A surface that mixes flexible lysines with exposed aromatic and aliphatic side chains asks a binder to cover nonpolar patches while accommodating the charges beside them. Such a site, on a peptidoglycan DD-metalloendopeptidase family protein from Buchnera aphidicola, was the target of an antibody Fv. All structures and binding outcomes were computed, not measured.

Target sequence: MKFFYNYSIKNDGIEISGTQGQSIFASSKGKVVYIGDIFKIYGKLIIIKHDNNYLSIYGFNKNIFVKLNDQVYENQKISTMGYSNNNLAKLYFEIRFQGNPINLLNLFPNIRLKKY

Starting Fv: VH: QVQLTESGPGLVAPSQSLSITCTVSGFSYTNDQDHWVRQPPGKGLEWLVVIRSDGDKNYNSALKSRLSISKDNSKSQVFLKMNSLQTDDTAMYYCARDLPMEYWGQGTTLTVSS VL: DIELTQSPATLSVTPGDSVSLSCRASQSVYNNLHWYQQKSHESPRLLIKYARGLESGIPSRFSGSGSGTDFTLSINSVETEDFGMYFCQQTYDDVLTFGGGTKLEIK

Computed backbone of the complex, before any changes:
């Protein structure tokens, strides 16, 4: 419950505080189109493409359970929460529509985290 | 083509420790999870433990005090140790990779007998 | 731990029959439920991942359905090579668990 209210707006997304190793679940069905850490400010990153030109972006992953081109389903366990660059356990989360970031405060309930 | 091969002692006396090795070969993706699963004769599958690429681990709740897992990335080997063996630890022991477990070894039989 | 209850324990059928195997979880696992086949003297083989995702190389007569706590593996027109054990598994929790299995055998 508290994790749904423990967030901050960063860049084009939000950062959600949690516990290292906490399960991260896909927000909607889609296809994994990127896994990597080239964008160093977000650590290990997963990008999932959804219907209607939506993307979801998951940053600061510790362990990643999906592979490039995998089909994923809503509420599928895709990774575990890692540390940010400031050694705080958190998830970076962003949604894009047609390439543009959208305001997650209007869509806040779409993020699901498993508590320990 | 990922291939897993288990090797172990086969027969062990009660109260001793089991040490078995899983050797992984072939092409593999970077975010692997290595599991141990056992199957007593004529019975179902029991998950034992996982080790992840960063060394993180999770254990079967009932067996946690008797299990340890480690890996040697330079040799592509995963090691299971189980202490205080009893006859009901007799089973086929498998290593498996990924979540869910896409790749399985052929298994190695452990018999615990006097 | 999340308990998975498979039913029936044994299912006796004639080749060509269509069958359904049940798996029920003690709490919601959402779609984090998978199915494995194990033929006699073989290692388990992943059939269905995430409730309904058919694994590559698995015949299309296999399908999965369900979410939450109730899941079904369906085999349309059973073939002789399908006889063996079937296990469900959840990966929602950090402690992974398998169901007790359903034996599919020739009538």
């Amino acid at each position: 419950m508290k994790f749904f209210y423990n967030y901050s707006i960063k860049n084009d997304g939000i950062e959600i505080s949690g516990t290292q190793g906490q399960s991260i679940f896909a927000s909607s069905k889609g296809k994994v189109v990127y896994i990597g850490d080239i964008f160093k400010i977000y650590g290990k990153l997963i990008i999932i493409k959804h219907d209607n030109n939506y993307l979801s972006i998951y940053g600061f992953n510790k362990n990643i359970f999906v592979k490039l081109n995998d089909q994923v389903y809503e509420n599928q366990k895709i990774s575990t929460m890692g540390y940010s660059n400031n050694n705080l356990a958190k998830l970076y989360f962003e949604i894009r529509f047609q390439g543009n970031p959208i305001n997650l405060l209007n869509l806040f309930p779409n993020i699901r985290l498993k508590k320990y | 083509q990922v291939q897993l091969t288990e090797s172990g002692p086969g027969l062990v006396a009660p109260s001793q420790s089991l040490s078995i090795t899983c050797t992984v070969s072939g092409f593999s993706y970077t975010n692997d999870q290595d599991h141990w699963v056992r199957q007593p004769p004529g019975k179902g599958l029991e998950w034992l433990v996982v080790i992840r690429s960063d060394g993180d681990k999770n254990y079967n709740s009932a067996l946690k005090s008797r299990l340890s897992i480690s890996k040697d990335n330079s040799k592509s080997q995963v090691f299971l140790k189980m202490n205080s063996l009893q006859t009901d630890d007799t089973a086929m022991y498998y290593c498996a990779r990924d979540l869910p477990m896409e790749y399985w070894g052929q298994g190695t039989t452990l018999t615990v007998s006097s | 731990d999340i308990e998975l209850t498979q039913s029936p324990a044994t299912l006796s059928v004639t080749p060509g029959d269509s069958v359904s195997l049940s798996c029920r979880a003690s709490q919601s696992v959402y779609n984090n439920l998978h199915w494995y086949q194990q033929k006699s003297h073989e290692s388990p083989r992943l059939l269905i991942k995430y409730a309904r995702g058919l694994e590559s190389g698995i015949p299309s007569r296999f399908s999965g359905s369900g979410s939450g706590t109730d899941f079904t593996l369906s085999i349309n027109s059973v073939e002789t090579e399908d006889f063996g054990m079937y296990f469900c598994q959840q990966t929602y929790d950090d402690v992974l668990t398998f169901g007790g299995g359903t034996k599919l055998e020739i009538k």

The heavy chain (HC) and light chain (LC) were each numbered sequentially, and residues without either label belong to the target. Each trial was made on the baseline, the best design up to that point, which was replaced only when a variant improved on it.

Trial 1 changed LC Tyr30, which rested against target Asn75 from CDR-L1, to Arg. The variant was predicted to bind about as strongly as the baseline. Arginine reached Phe25 as well as Asn75, but contacts elsewhere were both gained and lost, with no net benefit.

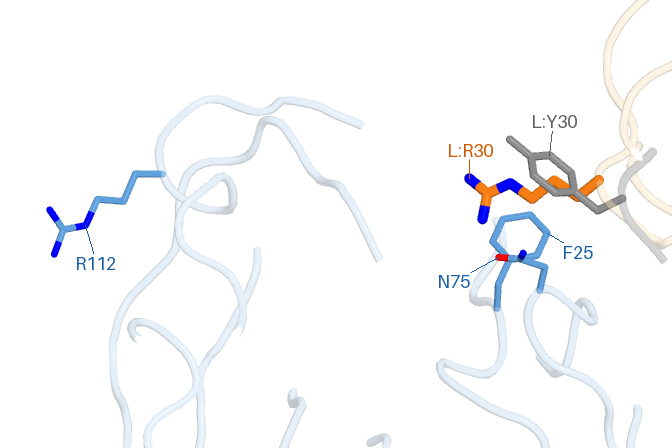
LC Tyr30 to Arg near target Phe25, Asn75 and Arg112, with the old side chain gray, the new one orange and target residues blue. Throughout, dashed lines are the polar contacts of just the one model drawn; some don't hold up in repeat predictions, and the text doesn't count them.

Trial 2 combined HC Pro100 to Ala, LC Tyr30 to Asp and LC Tyr92 to Phe. The proline had no stable contact, LC Tyr30 met Asn75, and LC Tyr92 lay against Phe25 and Lys114, hydrogen bonding to the latter through backbone. This binder underperformed the baseline in the prediction. No reliable pose emerged, so the cause could not be located.

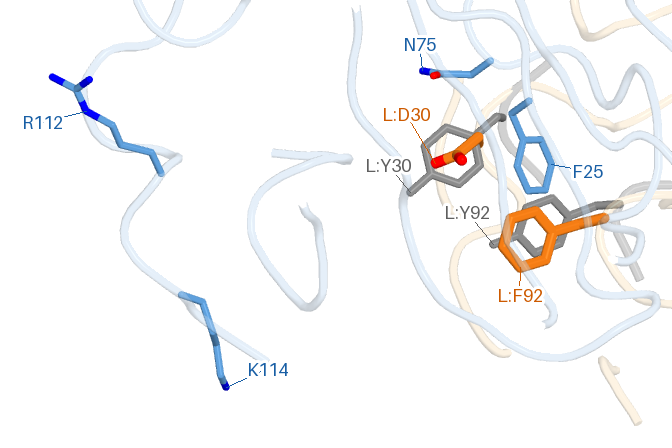
LC Tyr92 to Phe and LC Tyr30 to Asp near target Phe25, Asn75 and Lys114.

Trial 3 made HC Tyr29 to Phe, HC Asp54 to Ser, LC Gly53 to Glu and LC Asp93 to Ser. The tyrosine lay along Lys67, the glycine grazed Tyr73, and the aspartates formed salt bridges with Lys62 and Lys114, respectively. With these changes, predicted binding appeared diminished. The pose was uncertain, although removing acids that faced lysines was a plausible cost.

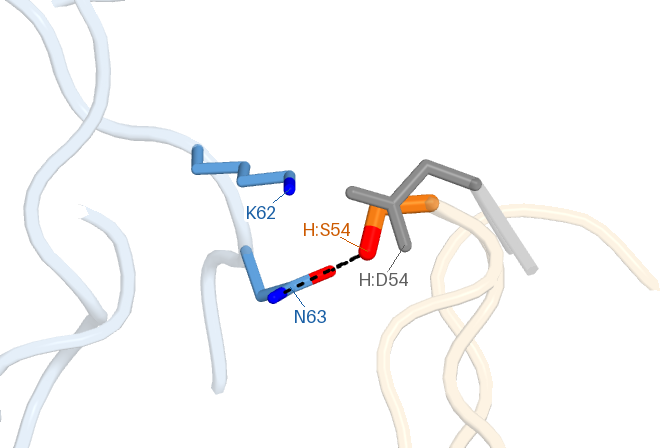
HC Asp54 to Ser near target Lys62 and Asn63.

Trial 4 changed HC Asn31, a CDR-H1 residue contacting Ile64, to Tyr. In the modelled complex, the variant bound more favorably and became the baseline. The ring kept Ile64 and extended to Lys44, probably covering nonpolar surface that the short amide could not reach. HC Asp56 lost its salt bridge to Lys62.

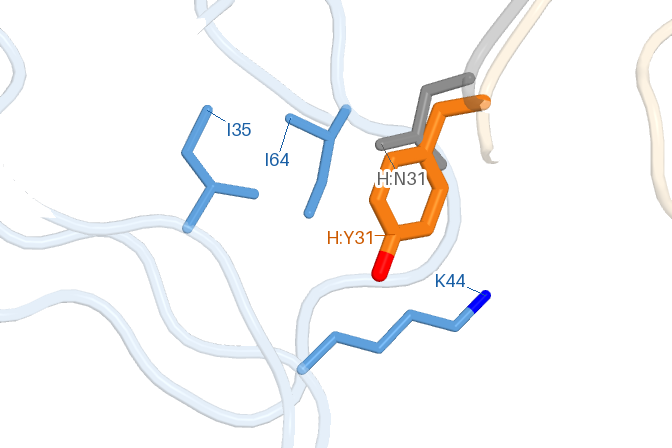
HC Asn31 to Tyr near target Ile35, Lys44 and Ile64.

Trial 5 made LC Tyr30 to Phe, LC Arg52 to Glu, LC Tyr92 to Phe and LC Asp93 to Tyr. The original residues contacted Asn75, Tyr73, Phe25 and, marginally, Lys77, respectively. The computed outcome was strongly negative for binding. Without a dependable pose, no single change could be blamed, though LC Tyr92 to Phe had also featured in trial 2.

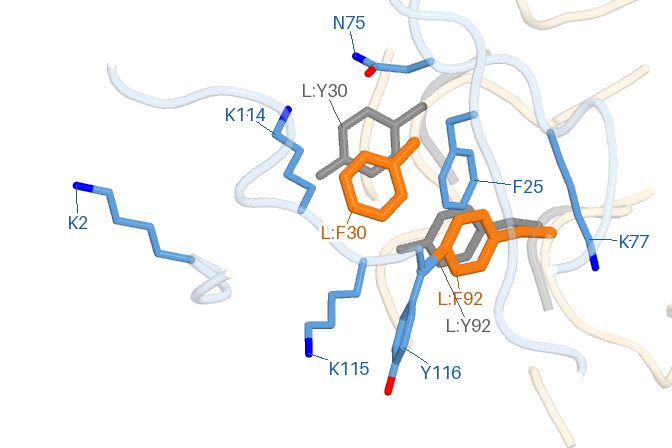
LC Tyr92 to Phe and LC Tyr30 to Phe near target Phe25, Asn75 and Lys114.

Trial 6 evaluated LC Tyr30 to Gly, removing the ring beside Asn75. This binder was expected to bind about as strongly as the baseline. Glycine made no lasting contact, which suggested that the tyrosine had contributed little, or that shifts elsewhere, including a restored salt bridge from HC Asp56 to Lys62, compensated.

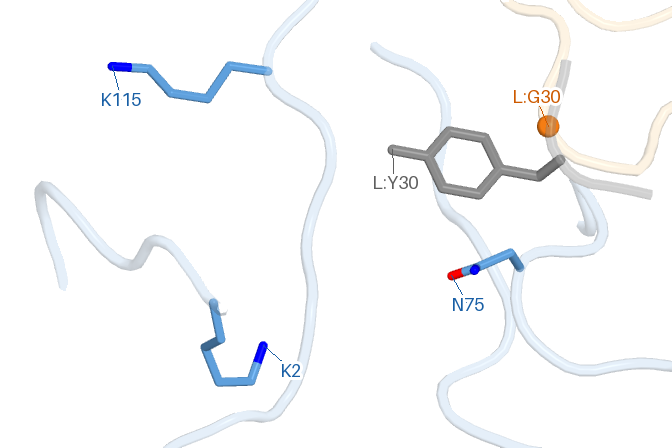
LC Tyr30 to Gly near target Lys2, Asn75 and Lys115.

Trial 7 changed HC Tyr29 to Phe. The tyrosine lay along Lys67 and now also hydrogen bonded to the Val66 backbone. Edited this way, the binder was predicted to hold the target about as well as before. Phenylalanine lost the hydrogen bond but kept Lys67, implying that the hydroxyl was dispensable here.

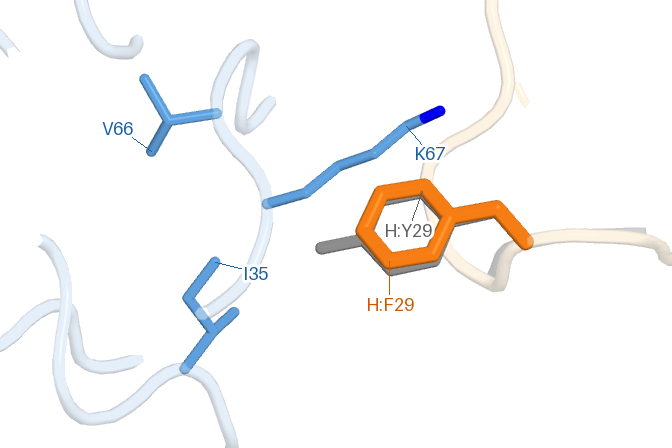
HC Tyr29 to Phe near target Ile35, Val66 and Lys67.

Trial 8 changed LC Tyr30, still against Asn75, to Leu. The leucine variant outbound the baseline in the prediction and replaced it. Leucine contacted Phe25 and Asn75, and neighboring LC Asn31 also settled against Asn75. Since arginine had reached Phe25 without benefit, the gain probably reflected a compact, uncharged side chain fitting beside that ring.

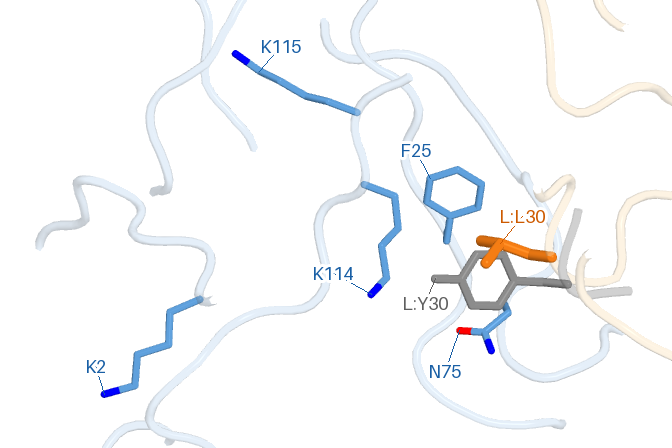
LC Tyr30 to Leu near target Phe25, Asn75 and Lys114.

Trial 9 combined HC Tyr31 to Asn, HC Asp32 to Tyr, HC Arg52 to Gln and LC Leu30 to Asp. HC Tyr31 covered Ile35, Lys44 and Ile64, HC Asp32 had no stable contact, HC Arg52 met Asn63, and LC Leu30 met Phe25 and Asn75. Predicted binding appeared essentially unaffected. Contacts with Ile35, Lys44 and Phe25 disappeared from these positions, while the glutamine kept Asn63. A regained salt bridge from HC Asp54 to Lys62 may have helped, but the contacts did not explain why giving up two earlier improvements cost so little.

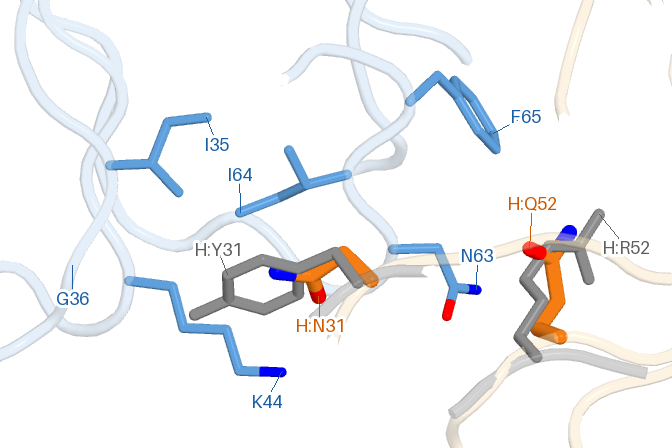
HC Tyr31 to Asn and HC Arg52 to Gln near target Ile35, Lys44, Asn63 and Ile64.

Trial 10 made HC Arg52 to Asn, HC Pro100 to Ala and LC Thr91 to Val. The arginine contacted Asn63, the proline had no persistent partner, and the threonine brushed Lys77. The modelled variant bound more favorably, and all three changes were carried forward. HC Asn52 kept Asn63, HC Ala100 remained out of contact, and the LC Val91 backbone hydrogen bonded to Lys77. HC Gln33 gained a hydrogen bond to the Ile64 backbone, and HC Asp54 paired with Lys62. Removing a bulky cation near Lys62 may have helped, though no change was tested alone.

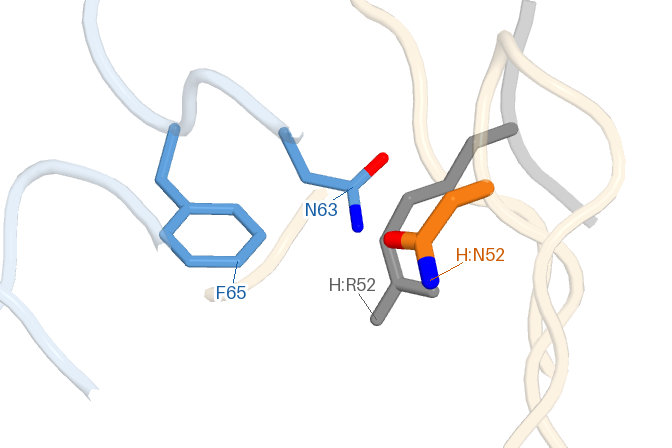
HC Arg52 to Asn near target Asn63 and Phe65.

Trial 11 combined HC Tyr29 to Asn, HC Tyr31 to Thr, HC Asp54 to Ser and HC Tyr103 to His. HC Tyr29 engaged Val66 and Lys67, HC Tyr31 covered Ile35, Lys44 and Ile64, HC Asp54 paired with Lys62, and HC Tyr103 grazed Lys67. The computed effect on binding was negative. HC Asn29 and HC His103 made no lasting contact, and HC Thr31 only skimmed the surface. The serine touched Lys62 and hydrogen bonded to Asn63, but this apparently could not offset the lost rings and charge pair.

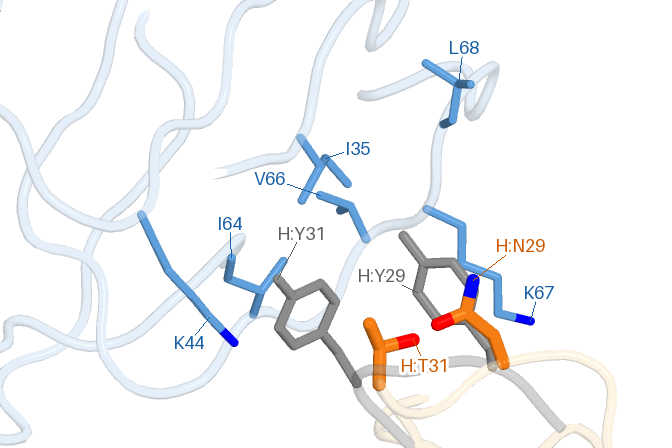
HC Tyr31 to Thr and HC Tyr29 to Asn near target Ile35, Lys44, Ile64, Val66 and Lys67.

Trial 12 evaluated HC Thr30 to Lys, HC Asp98 to Asn, LC Arg52 to Lys and LC Glu55 to Met. Only the aspartate had a stable contact, a salt bridge with Lys67. This binder was predicted to bind more strongly and became the baseline. HC Lys30, HC Asn98 and LC Lys52 lightly touched Asp37, Lys67 and Tyr73, respectively, and LC Met55 stayed out of contact. Lys77 gained packing from HC Leu99 and a hydrogen bond from the LC Tyr92 backbone. The benefit may therefore have been indirect, and it came despite the lost salt bridge.

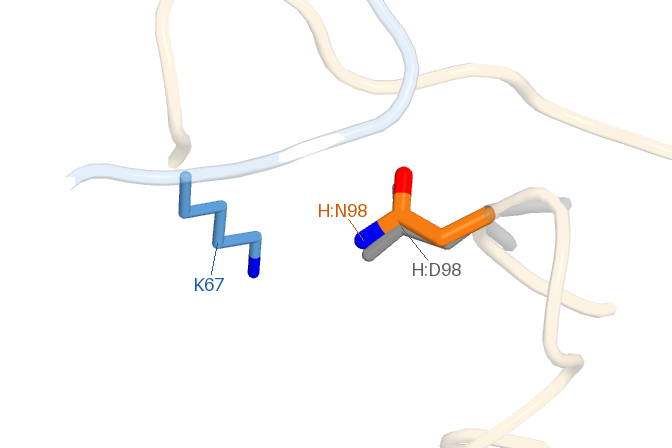
HC Asp98 to Asn near target Lys67.

Trial 13 made HC Ser28 to Thr, HC Gly55 to Asp and HC Asn58 to His, all at positions without stable target contacts. So edited, the binder was expected to bind about as strongly as the baseline. The new side chains also stayed clear of the target, the likely reason for their small effect.

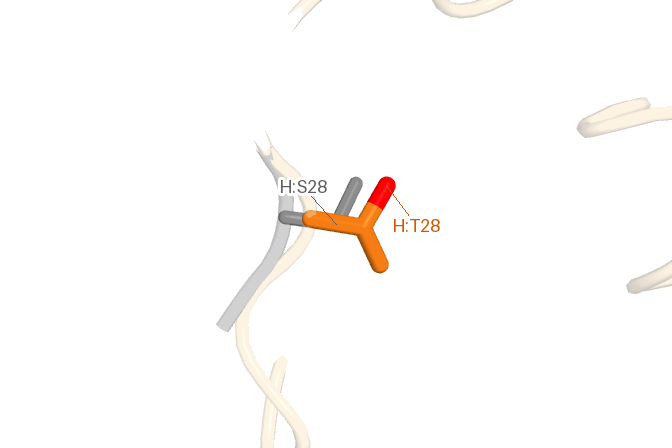
HC Ser28 to Thr, with no target residue close enough to be drawn.

Trial 14 combined HC Tyr29 to Asp, HC Asp54 to Glu, HC Leu99 to Pro and LC Gly53 to Arg. The tyrosine engaged Val66 and Lys67, the aspartate paired with Lys62, the leucine lay against Phe65 and Lys77, and the glycine grazed Tyr73. This binder fell far below the baseline in predicted binding. HC Asp29 scarcely reached Lys67, HC Glu54 switched to Lys44, and HC Pro99 kept only Phe65. LC Arg53 engaged Gln71 and Tyr73, but unchanged residues lost contacts with Asn63, Ile64 and Lys77, suggesting a broadly disturbed fit.

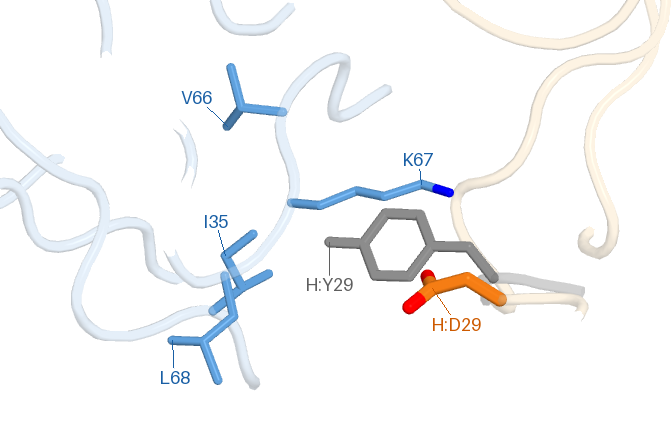
HC Tyr29 to Asp near target Ile35, Val66, Lys67 and Leu68.

Trial 15 made HC Gln33 to Arg, LC Tyr50 to Leu, LC Lys52 to Gln and LC Asp94 to Gly. The glutamine engaged Phe65 and the Ile64 backbone, and the tyrosine lay against Tyr73 and Gln76. The lysine touched Tyr73 only lightly, as the aspartate did Gly21, Lys77, Lys114 and Tyr116. Predicted binding appeared greatly diminished. No trustworthy pose resulted, though replacing the well-engaged glutamine and tyrosine was a plausible cause.

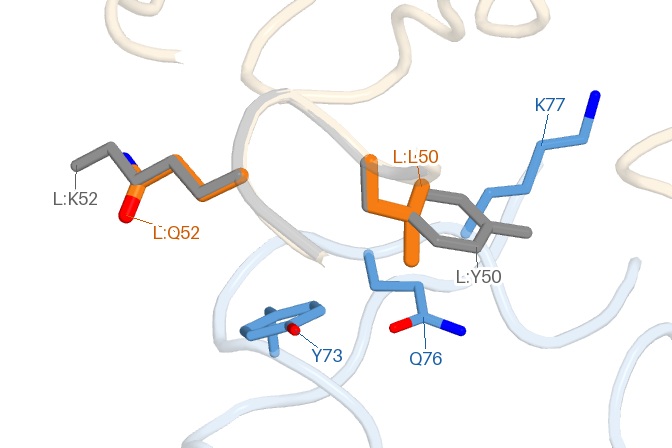
LC Tyr50 to Leu and LC Lys52 to Gln, laid onto the earlier design's pose, near target Tyr73, Gln76 and Lys77.

Trial 16 combined HC Tyr29 to Phe, LC Gly53 to His and LC Tyr92 to Met. HC Tyr29 engaged Val66 and Lys67, the glycine grazed Tyr73, and LC Tyr92 contacted Phe25, Lys114 and, through its backbone, Lys77. In the modelled complex, the variant bound less favorably. Phenylalanine kept only Lys67, histidine met Tyr73, and methionine retained Phe25 and Lys77 but lost Lys114. HC Lys30 paired with Asp37, while HC Leu99 and LC Val91 released Lys77. Because HC Tyr29 to Phe alone had been neutral on an earlier baseline, the LC changes were the likelier cause.

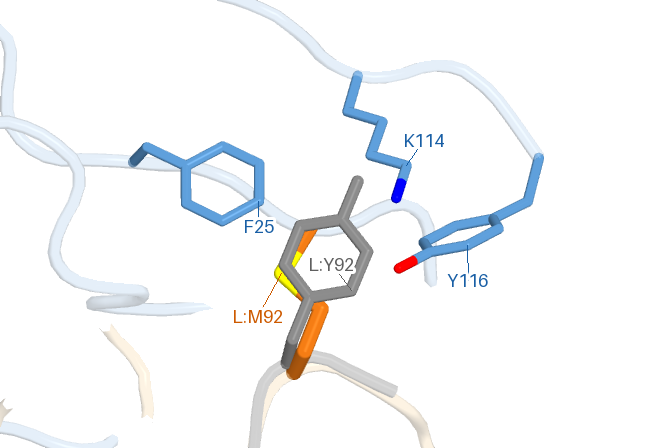
LC Tyr92 to Met near target Phe25, Lys114 and Tyr116.

The best design was that of trial 12, with a confidently modelled interface and far better predicted binding than the start. It carried HC Thr30 to Lys, HC Asn31 to Tyr, HC Arg52 to Asn, HC Asp98 to Asn, HC Pro100 to Ala, LC Tyr30 to Leu, LC Arg52 to Lys, LC Glu55 to Met and LC Thr91 to Val.

Final Fv: VH: QVQLTESGPGLVAPSQSLSITCTVSGFSYKYDQDHWVRQPPGKGLEWLVVINSDGDKNYNSALKSRLSISKDNSKSQVFLKMNSLQTDDTAMYYCARNLAMEYWGQGTTLTVSS VL: DIELTQSPATLSVTPGDSVSLSCRASQSVLNNLHWYQQKSHESPRLLIKYAKGLMSGIPSRFSGSGSGTDFTLSINSVETEDFGMYFCQQVYDDVLTFGGGTKLEIK

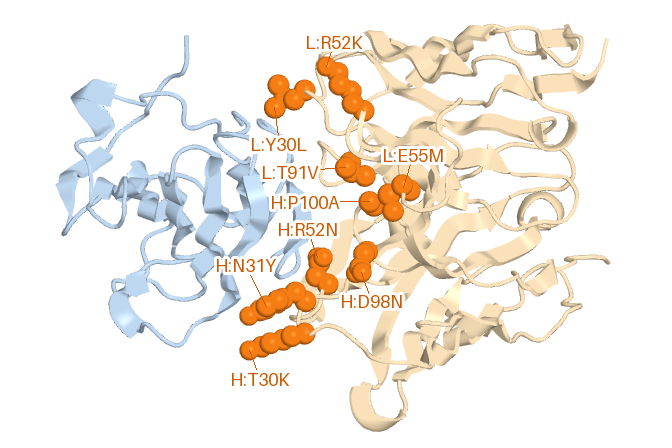
The whole final complex, with the target pale blue, the binder pale orange and side chains that differ from the start as orange spheres.

The predictions favored covering the target's exposed nonpolar surface. The clearest cases, each tested alone, were tyrosine at HC 31, over Ile35, Lys44 and Ile64, and leucine at LC 30, beside Phe25 and Asn75. On less direct evidence, they favored an aromatic ring at HC 29 along Lys67, leucine at HC 99 against Phe65 and Lys77, tyrosine at LC 50 against Tyr73 and Gln76, and tyrosine at LC 92 against Phe25 and Lys114.

Around this packing, the best design used amides at HC 33, LC 31 and LC 32 to hydrogen bond to target backbone, and a small neutral residue at HC 52 beside Asn63. Aspartates at HC 54 and HC 56 faced Lys62, and one at LC 93 faced Lys114, whereas an acid at HC 98 was not required for Lys67. The predictions argued against small polar residues at HC 29, replacing LC Tyr92 or HC Asp54, and enlarging LC Gly53, although each of these was tried only alongside other changes.